Side-chain edits to a minibinder against cytokinin riboside 5'-monophosphate phosphoribohydrolase

A valine on a strand of the target, cytokinin riboside 5'-monophosphate phosphoribohydrolase, met three parts of a 68-residue minibinder at once: its first helix, second helix and second strand. Every structure and change in binding described here was computed, and none was measured experimentally.

Target sequence: MSAVFNVCVFSGSTPGTNPAFSAAATELGAALADAGMGLVYGGGAAGLMGDVSAGALSRGGHVTGVIPQALMDLELGRTDIADLRVVANMHERKALMYELSAAFVTLPGGLGTFDEFFETATWTKLGLHRKPCLVLDVDGYYAPLRALLDHALDSGFFTHGDQELISFHGSVDSVLAELEGLENPSG

Starting binder: RPLKSLVVELTDKQFKESKQFVKDNLGKLTAAEIGEQIMKMIGVKYGPPKAVYIRQKDGKNYVEFPFQ

Folding the sequences together gives this model.
Amino acid sequence: MSAVFNVCVFSGSTPGTNPAFSAAATELGAALADAGMGLVYGGGAAGLMGDVSAGALSRGGHVTGVIPQALMDLELGRTDIADLRVVANMHERKALMYELSAAFVTLPGGLGTFDEFFETATWTKLGLHRKPCLVLDVDGYYAPLRALLDHALDSGFFTHGDQELISFHGSVDSVLAELEGLENPSG
Amino acid sequence: RPLKSLVVELTDKQFKESKQFVKDNLGKLTAAEIGEQIMKMIGVKYGPPKAVYIRQKDGKNYVEFPFQ
Repeated sequence: MSAVFNVCVFSGSTPGTNPAFSAAATELGAALADAGMGLVYGGGAAGLMGDVSAGALSRGGHVTGVIPQALMDLELGRTDIADLRVVANMHERKALMYELSAAFVTLPGGLGTFDEFFETATWTKLGLHRKPCLVLDVDGYYAPLRALLDHALDSGFFTHGDQELISFHGSVDSVLAELEGLENPSG
Repeated sequence: RPLKSLVVELTDKQFKESKQFVKDNLGKLTAAEIGEQIMKMIGVKYGPPKAVYIRQKDGKNYVEFPFQ
């Protein structure tokens, strides 16, 4: 098998309050699998992490879970996946997830999700990785993030070049359209 | 010469047992301890790993042991 186009998904370990969050996570996982793309994620079965991985597995997708021992109880680690990476800590988790993946998609979540998003976007900005950072903005959950980034742009801390590294999408279909363009660039 | 990692092809039985061991011991043992025990389970004699990856590739089962 040739190298798989892996997409790393960052998401909350809870379902949140809006049922659209879980629906979008499940749909994203299924759509990645249907497109022949691999899912790389934090390895948990809780919340939106569970939804995205279950969506991919329901379509026979390749799922890589990167599970740090310290987060097992909080995230309900999933061991029924094809590629299971048990790592020592969160730093190694993030580093391995970045290494394995060609692109990143951020679903709704909290501090851990925001941490993953901003670190990834910073690495792309600094030229360490030319890997795009997509945000799936489910029912406006990320409207405040967009406003923050716009404010940073207006305040001189964020450039139009930085803004181009991060894309906001209102639907799974829009996310997949960008990912498919990256996998099969016209040339 | 020290290895960066060691990759071992697993039988179906070893693959299932290794994944079950992870399931039973996550949250109880460190990644290094889980890796070391899986080495023992499959008969590998090498230095202690820092983690363990249990994966399928091209229809075959593997375990990978990263080192320092």

The first design combined Leu26Asn and Gly27Ala in the binder's first helix with Tyr53His in its second strand. Leu26 had rested against target Ile67 and Met72, Gly27 had grazed target Gln69, and Tyr53 had covered target Arg85 and Leu96. Predicted binding was weaker. No reliable bound arrangement emerged, perhaps because two nonpolar contacts had been given smaller, more polar side chains.

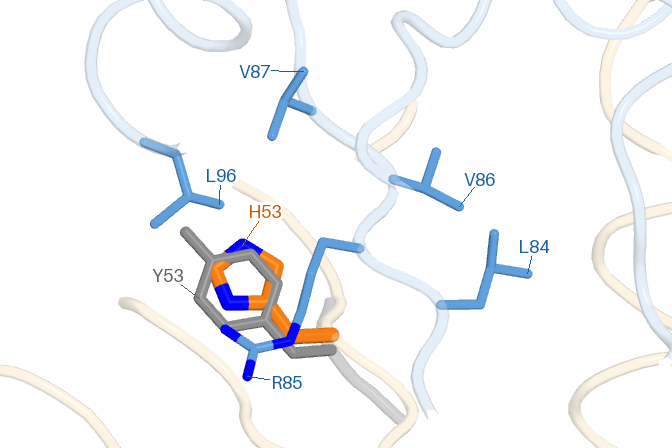
Tyr53His near target Arg85 and Leu96, with the old side chain gray, the new one orange and target residues blue. Here and below, any dashes link polar atoms that lie close in one sampled model; the text goes by what most predictions agree on, which may be fewer bonds.

The next design carried Lys23Arg, Leu29Ile and Ile54Tyr. Helix residue Lys23 had touched target Thr79, loop residue Leu29 had brushed target Gln69, and strand residue Ile54 had shared a backbone hydrogen bond with target Leu84. This was a poorer predicted binder than the start. It could not be placed with confidence; tyrosine may have been too bulky beside the paired strands.

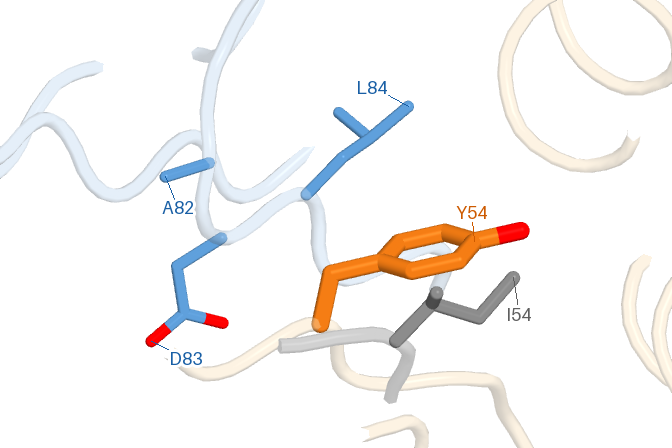
Ile54Tyr beside target Ala82, Asp83 and Leu84.

Ala31Val and Gln56Glu followed. In the second helix, Ala31 had contacted target Val86 and Val87, while Gln56 had paired its backbone with target Ala82. Predicted binding was stronger, and both edits were carried forward. Val31 lay against target Val87, as binder Ala51 now did, and Glu56 kept the backbone bond, although binder Val52 lost its packing against target Val86. The larger valine may have fitted this nonpolar patch more snugly.

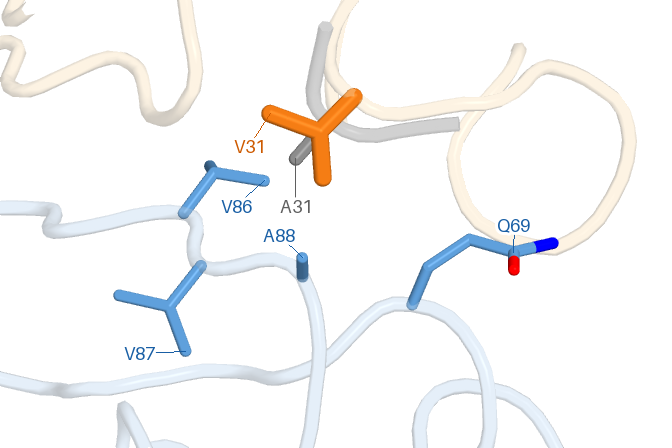
Ala31Val among target Gln69, Val86, Val87 and Ala88.

Onto that design went Ala32Lys, Ile54Leu and Glu56Lys. Helix residue Ala32 had no lasting contact, and the other two had bonded to the backbone of target Leu84 and Ala82. The result was a poorer predicted binder. Leu54 and Lys56 kept those bonds and added packing, while binder Val22 lost target Leu84. These contacts do not clearly explain the decline.

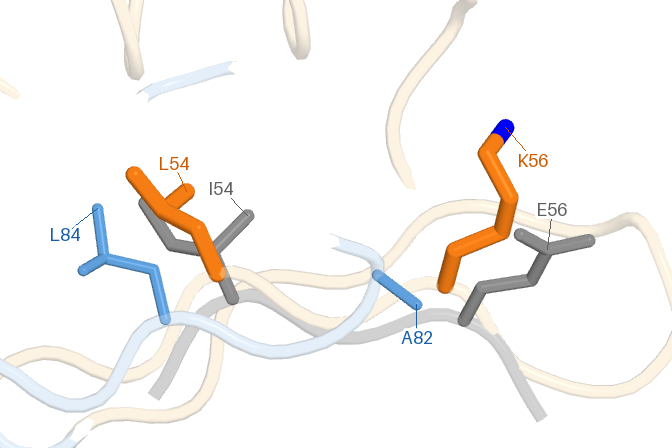
Ile54Leu and Glu56Lys with target Ala82 and Leu84.

Lys19Leu, Val52Ser and Arg55Pro came next. From the first helix, Lys19 had hydrogen-bonded to the backbone of target Ile81. Val52 had paired with target Val86, and Arg55 had lain against target Asp83, near the like-charged Arg85. Predicted binding was far weaker, with no dependable placement. Proline lacks a backbone amide hydrogen and suits strands badly, so it plausibly disturbed the pairing.

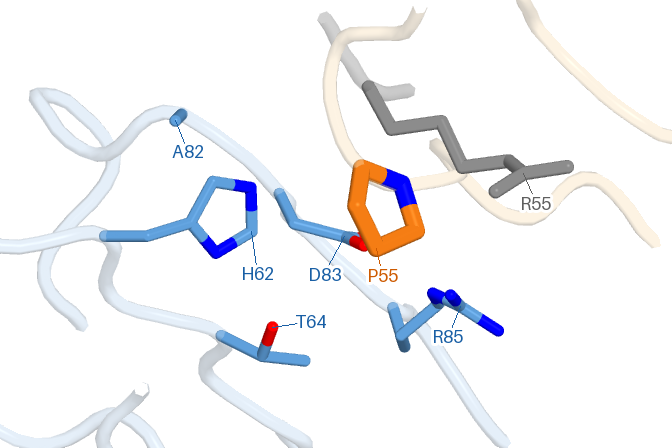
Arg55Pro overlaid on the earlier pose, near target Asp83 and Arg85.

Another design joined Lys19Arg, Leu26Ile and Val52Trp. Lys19 and Val52 had made the bonds just described, and Leu26 had nestled among target Ile67, Gln69, Met72 and Val86. It was a much poorer predicted binder. Its position was uncertain, and tryptophan's bulk is only one possible cause.

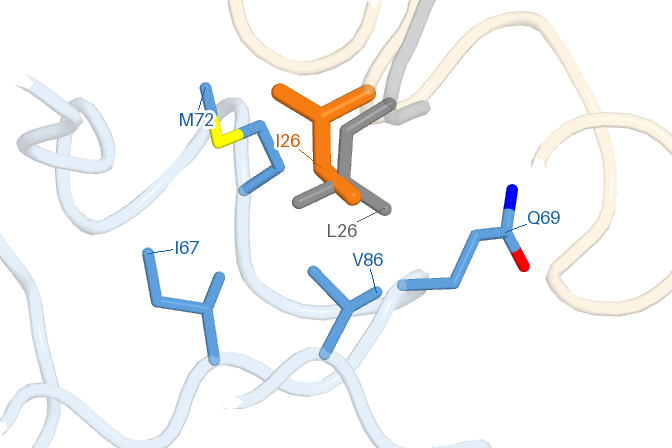
Leu26Ile overlaid on the earlier pose, among target Ile67, Gln69, Met72 and Val86.

Tyr53His and Arg55Ser altered one face of the binder strand, where tyrosine had met target Arg85 and Leu96, and arginine target Asp83. Predicted binding became far weaker. No convincing complex formed, suggesting that the strand needed long side chains on this face as well as backbone bonds.

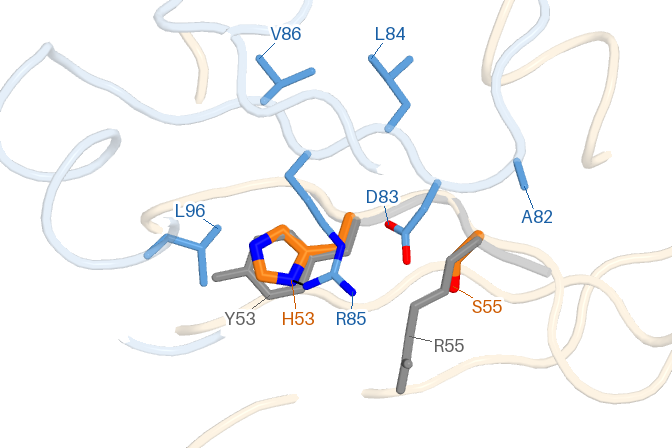
Tyr53His and Arg55Ser with target Asp83, Arg85 and Leu96.

Leu26Lys, Ala51Met and Arg55Thr were then tried together. Leu26 had occupied the patch around target Ile67, loop residue Ala51 had touched target Val87, and Arg55 target Asp83. This too was a far poorer predicted binder, without a trustworthy pose. Putting a charge in a largely nonpolar patch may have contributed.

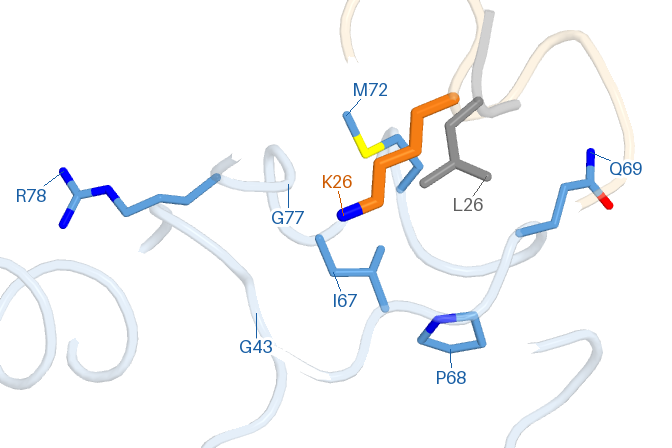
Leu26Lys overlaid on the earlier pose, near target Ile67, Met72 and Arg78.

Val52Tyr, Tyr53Val and Ile54Glu rewrote the stretch that had run alongside target Val86, Arg85 and Leu84. Predicted binding was much weaker. The binder found no clear position, possibly because it lost the ring at 53 and gained a charge beside a target leucine.

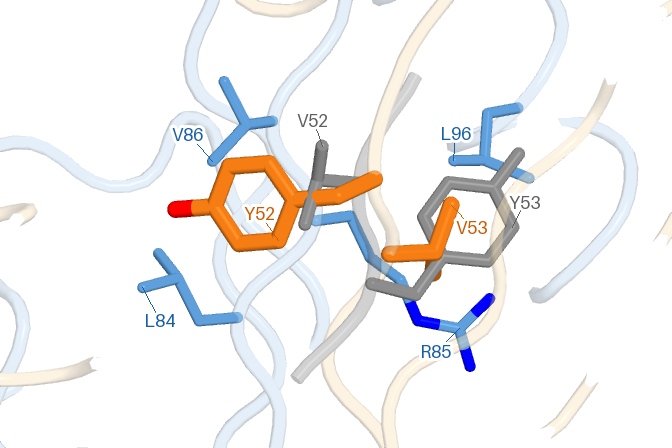
Tyr53Val and Val52Tyr overlaid on the earlier pose, with target Leu84, Arg85, Val86 and Leu96.

Phe21Tyr, Val52Phe and Ile54Leu changed a helix residue with no lasting contact and the backbone partners of target Val86 and Leu84. Predicted binding was essentially unchanged, and the edits were not kept. Phe52 and Leu54 added packing against those partners, but binder Val22 lost both of them and Lys23 lost target Thr79. Gains along the strand may have offset losses along the helix.

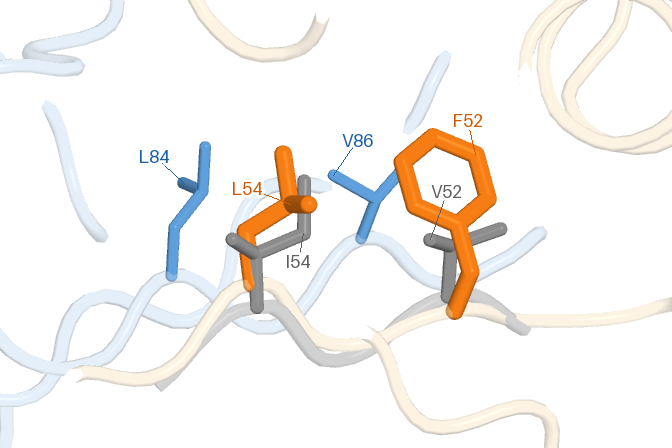
Ile54Leu and Val52Phe beside target Leu84 and Val86.

Leu26Asn and Val52Lys replaced the leucine lying against target Ile67 and the valine paired with target Val86. The pair gave a far poorer predicted binder. It had no reliable placement, probably because polar side chains suited these nonpolar neighbours badly.

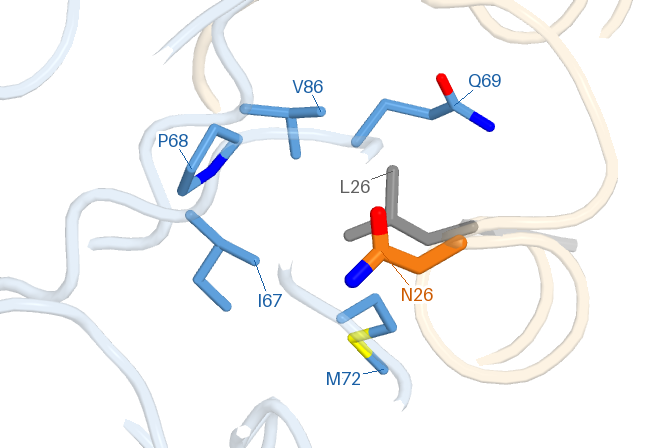
Leu26Asn overlaid on the earlier pose, near target Ile67, Met72 and Val86.

Phe15Arg, Lys19Tyr and Gly27Lys all fell in the first helix. Phe15 had only skimmed target Ala82 and Gly27 target Gln69, while Lys19 had bonded to target Ile81. Predicted binding was stronger, making this the best design so far. Arg15 and Tyr19 both hydrogen-bonded to the backbone of target Ile81, and the tyrosine also lay against target Asp80 and Leu84. Lys27 bonded to the backbone of target Met72 and Leu74 and formed a salt bridge with Glu75. Long hydrogen-bond donors probably suited this loop's free carbonyls, though no single edit can take the credit.

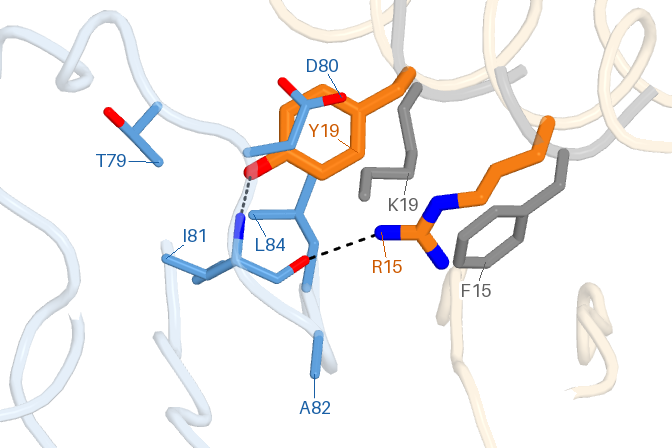
Lys19Tyr and Phe15Arg with target Asp80, Ile81, Ala82 and Leu84.

That design then received Leu29Ile, Ala51Val and Ile54Leu. The old residues had, respectively, brushed target Gln69, touched Val87 and paired with Leu84. Predicted binding was far weaker. With no credible complex to inspect, contacts cannot explain why such mild substitutions cost so much.

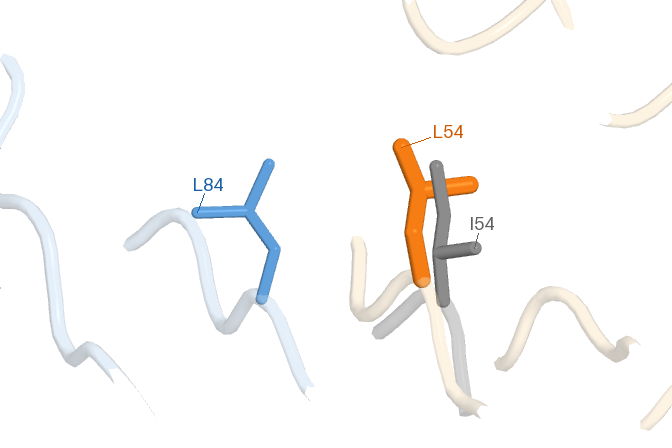
Ile54Leu beside target Leu84.

Arg15Glu, Tyr19Phe and Leu26Lys replaced both donors to target Ile81, along with a leucine that by now touched target Ile67 and Leu76 and shared a backbone bond with Ala70. The design was a much poorer predicted binder, and its pose was unresolved. Neither glutamate nor phenylalanine can donate those side-chain hydrogen bonds, although the charge at 26 could also have been responsible.

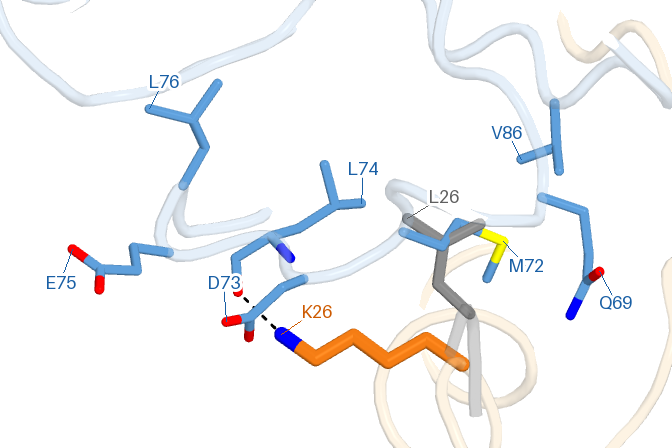
Leu26Lys near target Met72, Glu75, Leu76 and Val86.

Pro2Ser, Leu26Ile and Lys57Glu changed that same leucine beside target Ile67 and Leu76, plus a loop residue and a strand residue that lacked lasting contacts. This was a better predicted binder, and all three edits were kept. Ile26 retained target Ile67 and the Ala70 bond but left Leu76. Binder Val31 gained a backbone hydrogen bond to target Gln69, while Arg55 lost a salt bridge with target Asp83. The helices may have settled differently, but the cause is unclear, since Leu26Ile had fared badly in other company.

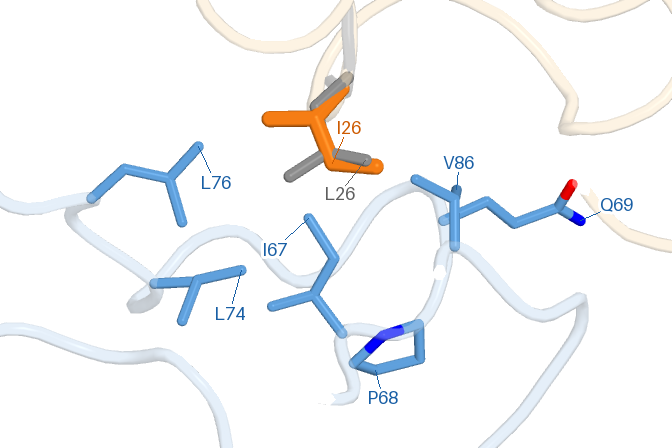
Leu26Ile among target Ile67, Gln69, Leu76 and Val86.

Ile26Leu, Lys27Gly and Val31Ala restored three starting residues. Ile26 had contacted target Ile67 and Ala70, Lys27 target Met72, Leu74 and Glu75, and Val31 target Gln69, Val86 and Ala88. Predicted binding was weaker than for the best design so far. Leu26 and Ala31 still packed against the target, but the Ala70 bond disappeared and Gly27 merely grazed target Gln69. Losing the lysine's hold on the loop is a plausible explanation.

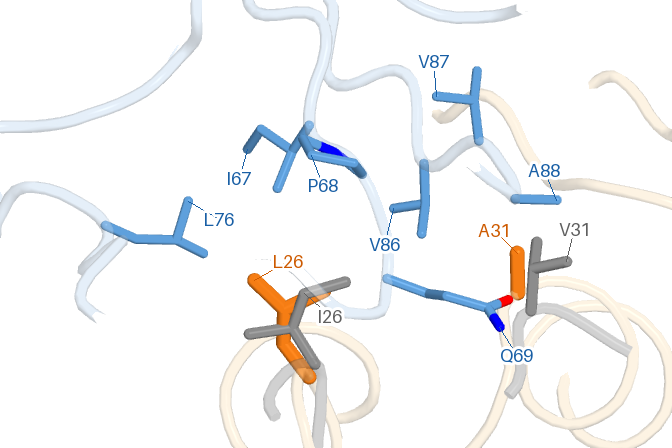
Ile26Leu and Val31Ala with target Ile67, Gln69, Leu76, Val86 and Val87.

The best design overall carried Pro2Ser, Phe15Arg, Lys19Tyr, Leu26Ile, Gly27Lys, Ala31Val, Gln56Glu and Lys57Glu. It was a far better predicted binder than the start, with a confidently modelled interface.

Final binder: RSLKSLVVELTDKQRKESYQFVKDNIKKLTVAEIGEQIMKMIGVKYGPPKAVYIREEDGKNYVEFPFQ

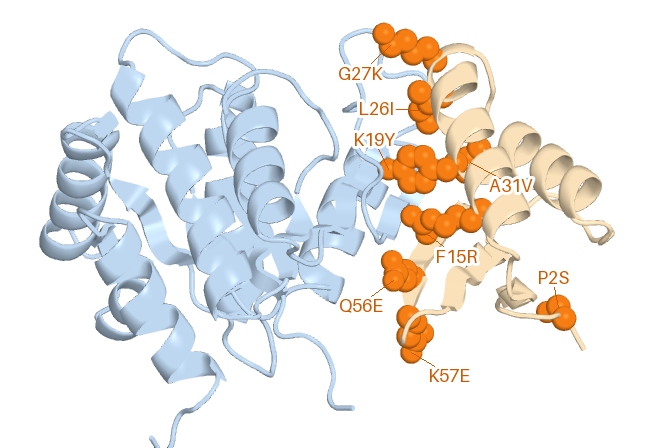
The final complex, with the target pale blue, the binder pale orange and side chains that differ from the start as orange spheres.

The predictions favored a binder strand whose positions 52, 54 and 56 paired with the backbone of target Val86, Leu84 and Ala82, with nonpolar side chains at 52 and 54, and Tyr53 and Arg55 retained. They also favored aliphatic residues at binder positions 22, 26 and 31 against target Ile67, Leu84, Val86 and Ala88, and long donors, Arg15, Tyr19 and Lys27, reaching the target's loop backbone. Because edits always came in groups, the warnings are tentative: the predictions disfavored designs with polar or charged residues at 26, 52 or 54, smaller residues at 53 or 55, or proline in the pairing strand.